The target was a bacterial acylphosphatase.

Target sequence: MKRAHIWVSGKVQGVFYRATAKEIAKRLRLKGWVRNLPDGRVEIVAEGDEDALRAFVDWCWEGPPLARVEDVKVVWEEATGEFDDFYVRY

Starting minibinder sequence: GDEDEEDEKNYIYIFYIFKGIPTPMIIPLKDKKQAEIAVAELRAKGLKVQVTTKGKAALDKWYAKQ

Structure prediction before any mutation:
Amino acid sequence: MKRAHIWVSGKVQGVFYRATAKEIAKRLRLKGWVRNLPDGRVEIVAEGDEDALRAFVDWCWEGPPLARVEDVKVVWEEATGEFDDFYVRY
Amino acid sequence: GDEDEEDEKNYIYIFYIFKGIPTPMIIPLKDKKQAEIAVAELRAKGLKVQVTTKGKAALDKWYAKQ
């Protein structure tokens, strides 16, 4: 089990990014959260299987169809196991 | 915020597969125009897209066929 801390830059707020990320994360059995940041980025913490996290990061570069992703920063960490579900957070 | 009611009739469900990953996209019905644009973009990329307002049952049915 691994942990990815992710920041997504671009036209990524107001395009259903968080809602779509939540649904994909659940399908990939990832736990954690996603939120909008005041600076216009989307921030994600996700824990789960390494292959699932890698697929999730690939999706983050694409985003939902209305998004225009310019950058994805990923910091890989040791999983904490602290999450029971995947949430939109504020 | 997602403080909306859980009435399934208030949403448009867009289902497609991105690089082998089943991707549900759930858009409030009030944003139908954005949903139409999103579907058009996905289809222009050659993706098979299922669209419905019939909620979870349609989702389960579509994913079972994939």

Every structure and binding outcome here was computed, and none was measured.

## Variant 1: positions 26 and 42

Swapping the binder's isoleucine 26 to alanine and leucine 42 to isoleucine left predicted binding about steady. Ala26, on the second strand, lost isoleucine's packing against target Glu23, while Ile42, on the second helix, still met target Pro65. The lost contact seemed to matter little, and the starting design remained the current lead.

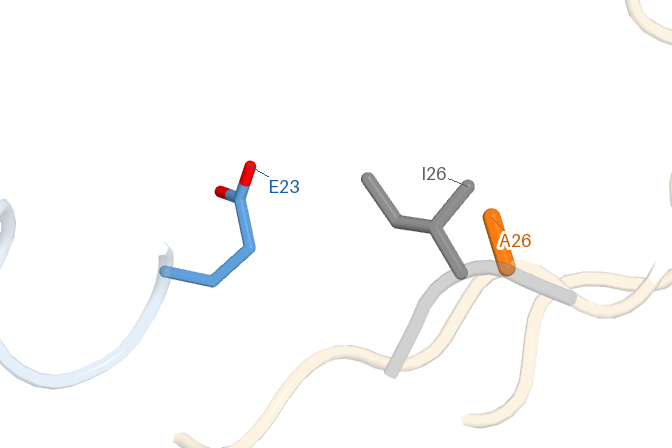
Isoleucine 26 to alanine beside target Glu23, with the old side chain gray, the new one orange and target residues blue. Throughout, dashed lines are the polar contacts of just the one model drawn; some don't hold up in repeat predictions, and the text doesn't count them.

## Variant 2: positions 18 and 21

For phenylalanine 18 to aspartate with isoleucine 21 to valine, the prediction was that binding went down. On the binder's strands, Phe18 had rested against target Trp59 and Glu62, and Ile21 against target Ala55. The variant could not be placed reliably. Lost hydrophobic surface was a plausible cause, though neither swap could be blamed individually.

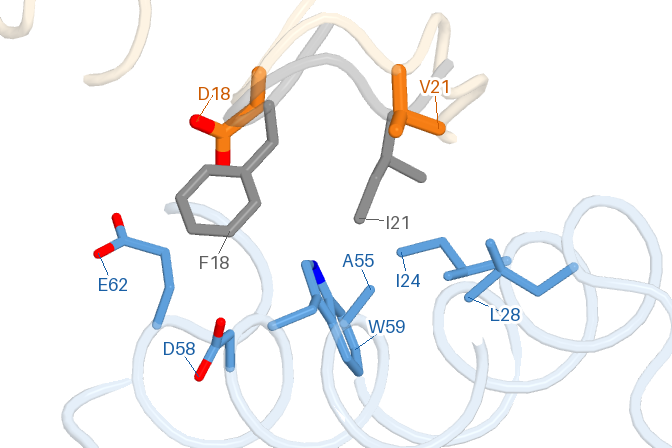
Phenylalanine 18 to aspartate and isoleucine 21 to valine, overlaid on the earlier pose near target Ala55, Trp59 and Glu62.

## Variant 3: positions 16 and 63

Modelled binding after swapping tyrosine 16 to glutamine and tyrosine 63 to serine was weaker. Tyr16, on the first strand, had only grazed target Trp59, Pro64 and Pro65, while Tyr63, on the third helix, had lain against target Arg27. Losing either ring could have mattered, but no dependable model of the complex emerged.

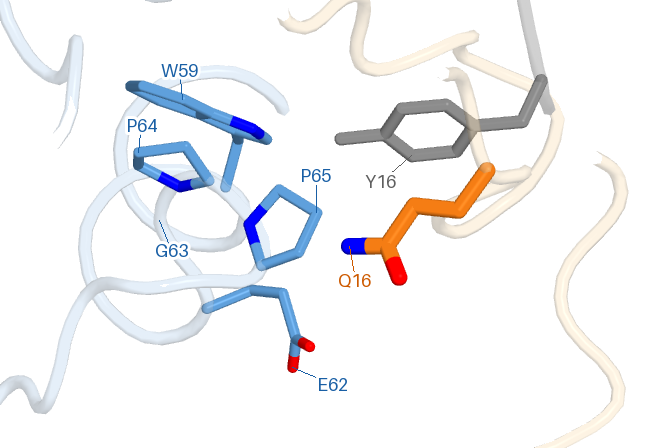
Tyrosine 16 to glutamine near target Trp59, Pro64 and Pro65.

## Variant 4: position 45

When lysine 45 to asparagine was evaluated, it hurt predicted binding. This second-helix lysine had formed a salt bridge with target Glu62. The variant's placement was uncertain, but a short, neutral side chain could not supply that charge pairing, which probably explained the drop.

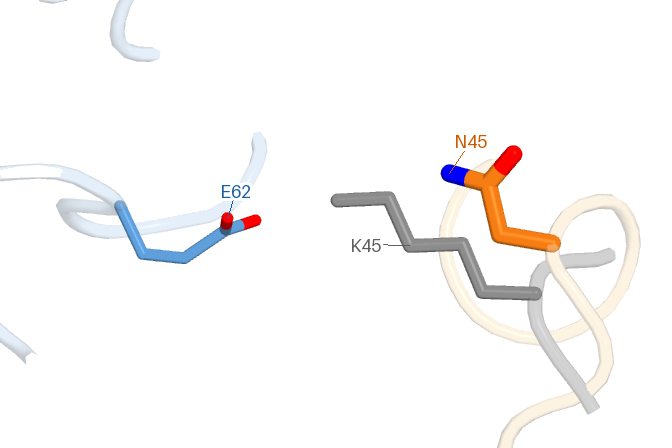
Lysine 45 to asparagine beside target Glu62.

## Variant 5: positions 24 and 38

Between the current lead and a variant with proline 24 to isoleucine and alanine 38 to glycine, neither was the clearly better predicted binder. Ile24, on the second strand, kept target Glu23 but lost Arg27. Gly38, on the second helix, only brushed target Pro65 and Leu66, where alanine had packed. Binder Met25 and Gln34 also lost target Phe16, while binder Ile21 gained target Leu28, perhaps compensating. Neither swap was kept.

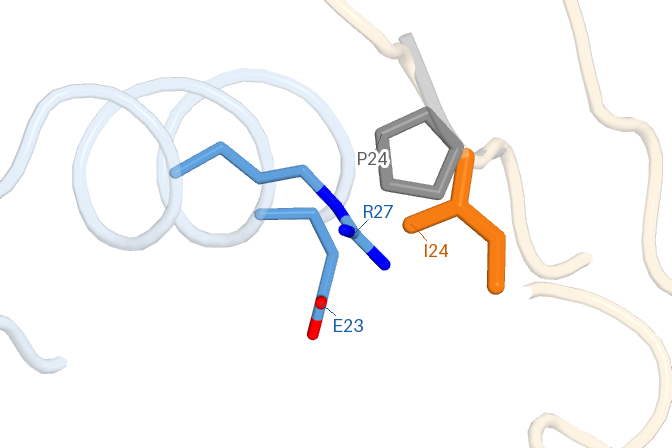
Proline 24 to isoleucine beside target Glu23 and Arg27.

## Variant 6: position 41

Introducing glutamate 41 to lysine gave tighter predicted binding. This second-helix position traded a salt bridge with target Arg68 for packing against target Pro65, and binder Phe18 gained contact with target Asp58. Lysine's long hydrocarbon stem may have offered more against the proline ring than the charge pair had. This variant became the current lead.

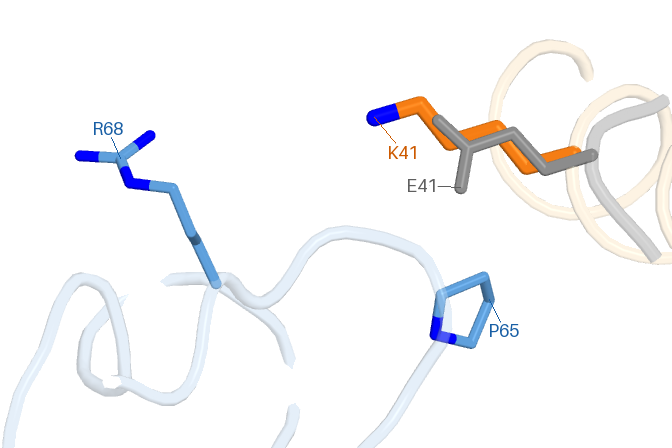
Glutamate 41 to lysine near target Pro65 and Arg68.

## Variant 7: positions 13 and 18

The computed call for tyrosine 13 to tryptophan with phenylalanine 18 to isoleucine was that binding went up. On the first strand, the larger Trp13 reached target Glu23, where tyrosine had made no lasting contact. Ile18 kept target Glu62 but released Asp58 and Trp59. Binder Ile21 now met target Trp59, and binder Lys19 packed and formed a salt bridge with target Glu62. Added reach or this repacking could have helped, and both swaps entered the current lead.

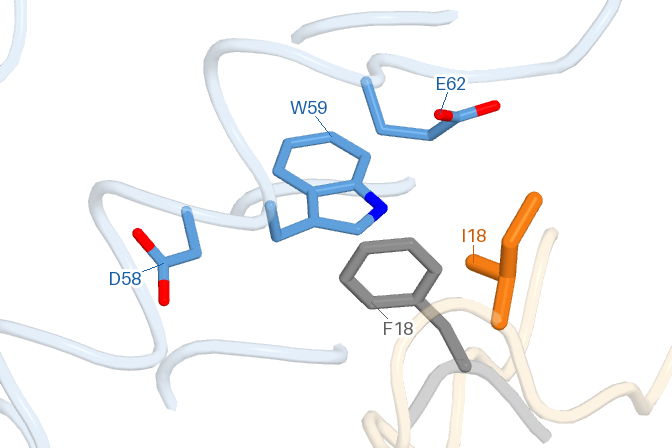
Phenylalanine 18 to isoleucine near target Asp58, Trp59 and Glu62.

## Variant 8: position 60

After swapping aspartate 60 to tryptophan, predicted binding was far weaker. Asp60, on the third helix, had formed a salt bridge with target Arg27. With no trustworthy structure for the variant, the lost charge and the added bulk both remained possible causes.

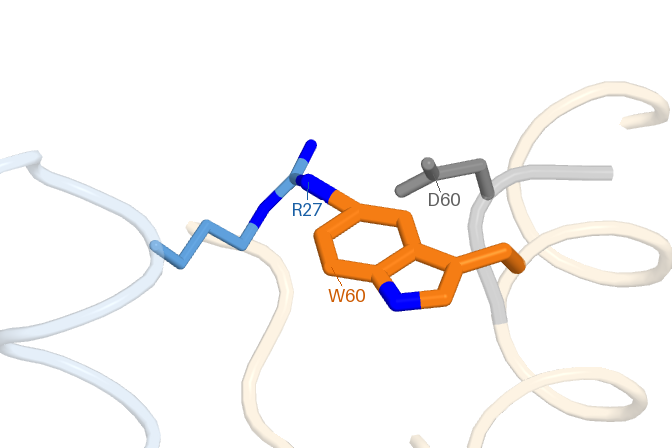
Aspartate 60 to tryptophan beside target Arg27.

## Variant 9: position 21

Isoleucine 21 to threonine was evaluated next, and it hurt modelled binding severely. Ile21, on the second strand, had leaned against target Trp59. The variant had no reliable placement, but smaller, polar threonine was presumably a poor partner for that aromatic ring.

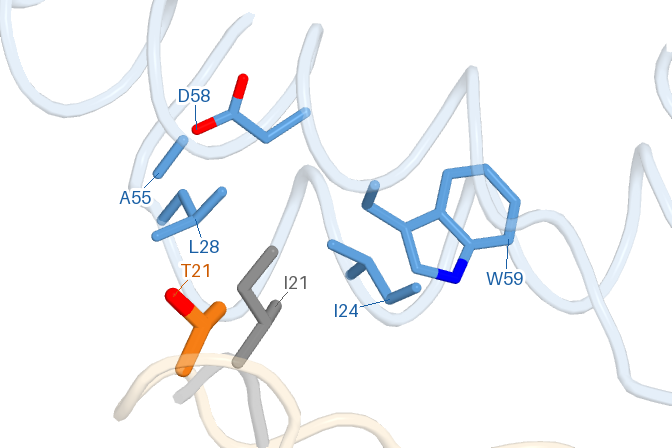
Isoleucine 21 to threonine near target Ile24, Leu28 and Trp59.

## Variant 10: position 26

Of the current lead and the isoleucine 26 to proline variant, the variant was by far the better predicted binder. Ile26 had by now settled against target Ala19; proline touched both Ala19 and Glu23, although binder Met25 lost target Phe16 and Pro64. Since the earlier variant containing alanine here had changed little, smaller size alone seemed an unlikely explanation. Proline's ring may have fitted the target helix while stiffening the binder's backbone. This variant became the current lead.

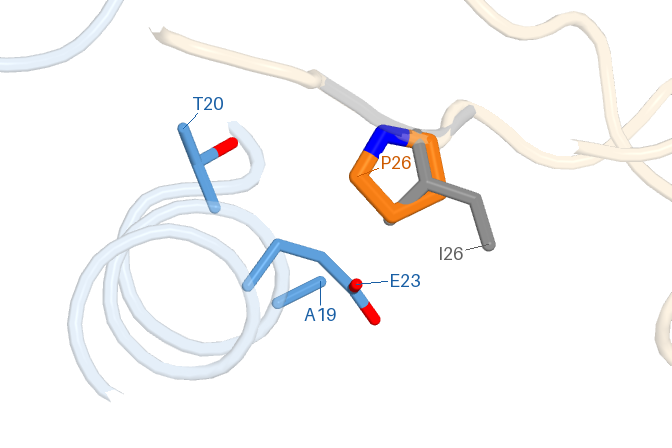
Isoleucine 26 to proline near target Ala19, Thr20 and Glu23.

## Variant 11: positions 56 and 63

Introducing lysine 56 to histidine and tyrosine 63 to aspartate loosened predicted binding. Position 56, in a binder loop, lost its salt bridge with target Glu23. Asp63 kept contact with target Arg27 and formed a salt bridge to it, but binder Asp60 lost its own. The new pair thus appeared merely to replace an existing one, without repaying the loss at Glu23.

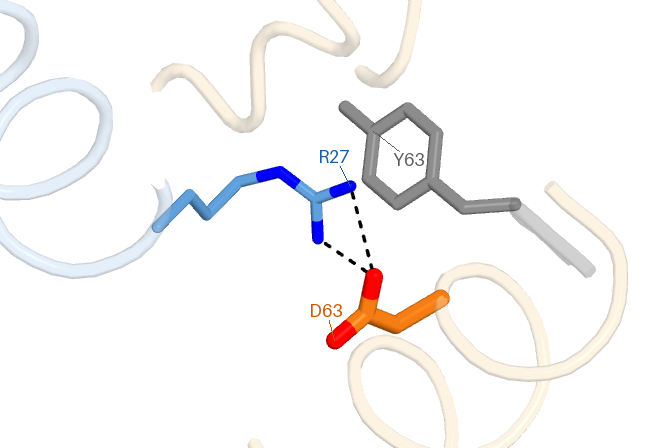
Tyrosine 63 to aspartate beside target Arg27, with the old binder overlaid on the new pose.

## Variant 12: position 42

For leucine 42 to isoleucine alone, the binding prediction was essentially flat. Both isomers packed against target Pro65, which apparently accepted either shape, though binder Ala38 lost target Leu66. The current lead kept leucine.

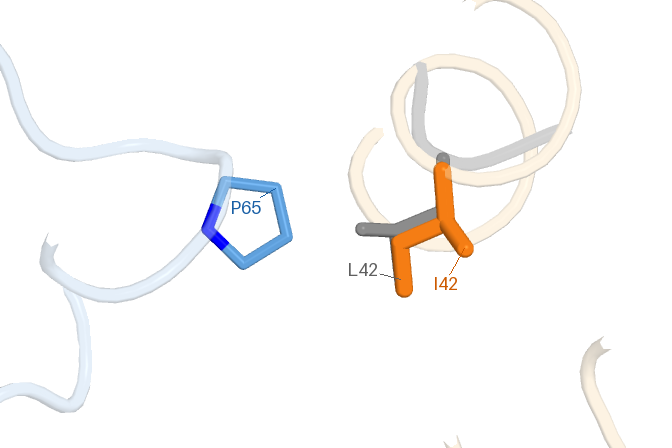
Leucine 42 to isoleucine beside target Pro65.

## Variant 13: position 31

Computed binding after swapping aspartate 31 to alanine was about the same. This binder loop position touched target Phe16 either way, suggesting that its charge contributed little. Aspartate stayed.

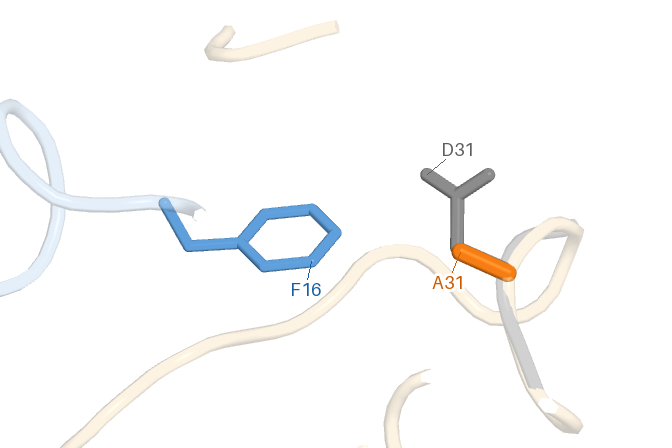
Aspartate 31 to alanine beside target Phe16.

## Variant 14: position 34

On evaluation, glutamine 34 to lysine neither clearly helped nor hurt predicted binding. This second-helix position kept target Phe16 and lost Leu66, a seemingly dispensable contact. The swap was not carried forward.

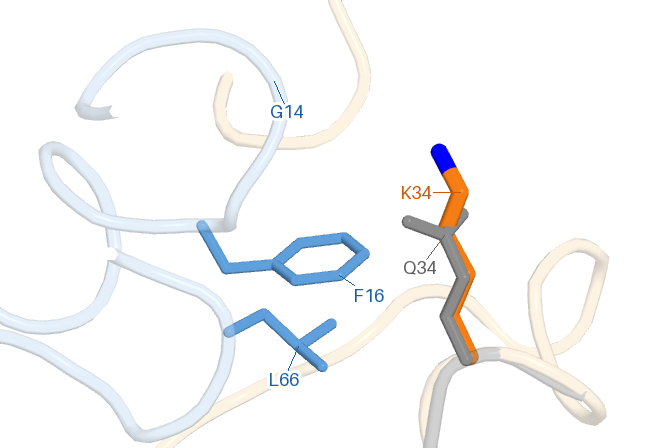
Glutamine 34 to lysine near target Gly14, Phe16 and Leu66.

## Variant 15: positions 25 and 59

Between the current lead and a variant with methionine 25 to leucine and leucine 59 to alanine, the prediction favored neither. Leu25, on the second strand, preserved packing against target Thr20 and Pro65, as suited a similarly hydrophobic residue. Ala59, on the third helix, only skimmed target Arg27, where leucine had packed, at little apparent cost. The current lead stood.

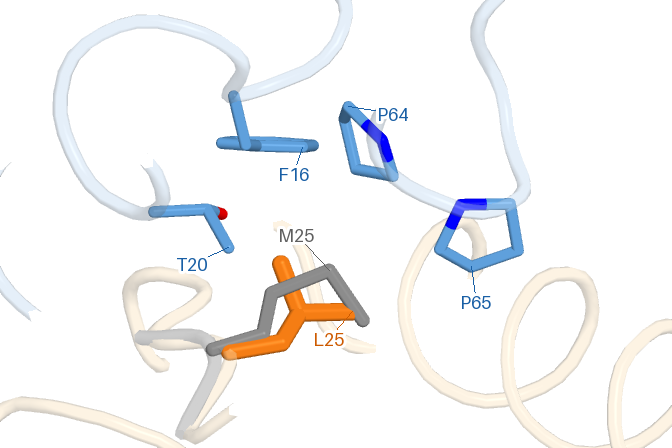
Methionine 25 to leucine near target Phe16, Thr20, Pro64 and Pro65.

## Variant 16: position 31

With aspartate 31 to tryptophan introduced, predicted binding held roughly steady. Tryptophan touched target Phe16, as aspartate and alanine had, so a large ring seemed to add nothing here. The swap was not kept.

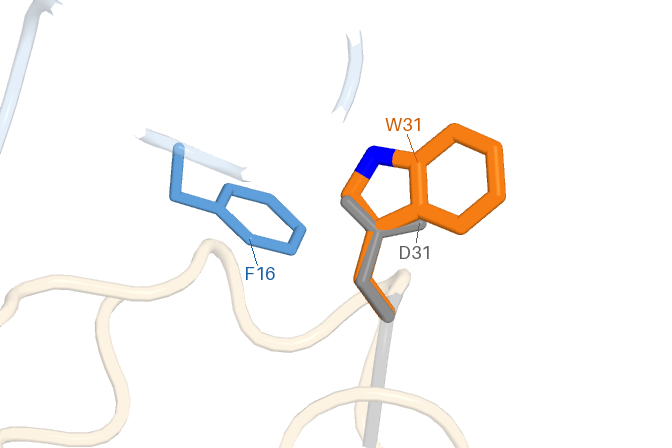
Aspartate 31 to tryptophan beside target Phe16.

## What the predictions favored

The best design was variant 10, predicted to bind far better than the start. It combined tyrosine 13 to tryptophan, phenylalanine 18 to isoleucine, isoleucine 26 to proline and glutamate 41 to lysine.

Final sequence: GDEDEEDEKNYIWIFYIIKGIPTPMPIPLKDKKQAEIAVAKLRAKGLKVQVTTKGKAALDKWYAKQ

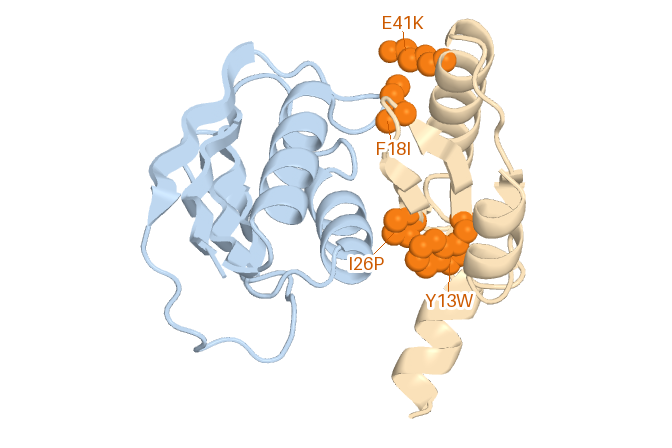
The final complex, with the target pale blue, the binder pale orange and side chains that differ from the start as orange spheres.

The predictions favored nonpolar packing against the target's helices and neighboring loop: binder Ile21 on target Trp59, binder Pro26 on target Ala19 and Glu23, and the long side chain of binder Lys41 on target Pro65 and Leu66. Binder Trp13 and Ile18 were supported only as a pair.

They also favored complementary charges, with binder Lys45 facing target Glu62 and binder Asp60 facing target Arg27. Binder Lys19 and Lys56 paired with target Glu62 and Glu23 respectively, though neither was tested alone. Binder position 31 accepted very different side chains, and positions 25, 34 and 42 tolerated the swaps tried.

The changes to avoid in the binder, by these predictions, were a small polar residue at 21, a short neutral one at 45 and a bulky neutral one at 60. Less certainly, because those swaps came in pairs, they also argued against aspartate at 18, losing lysine at 56 and replacing the tyrosines at 16 and 63 with smaller polar residues.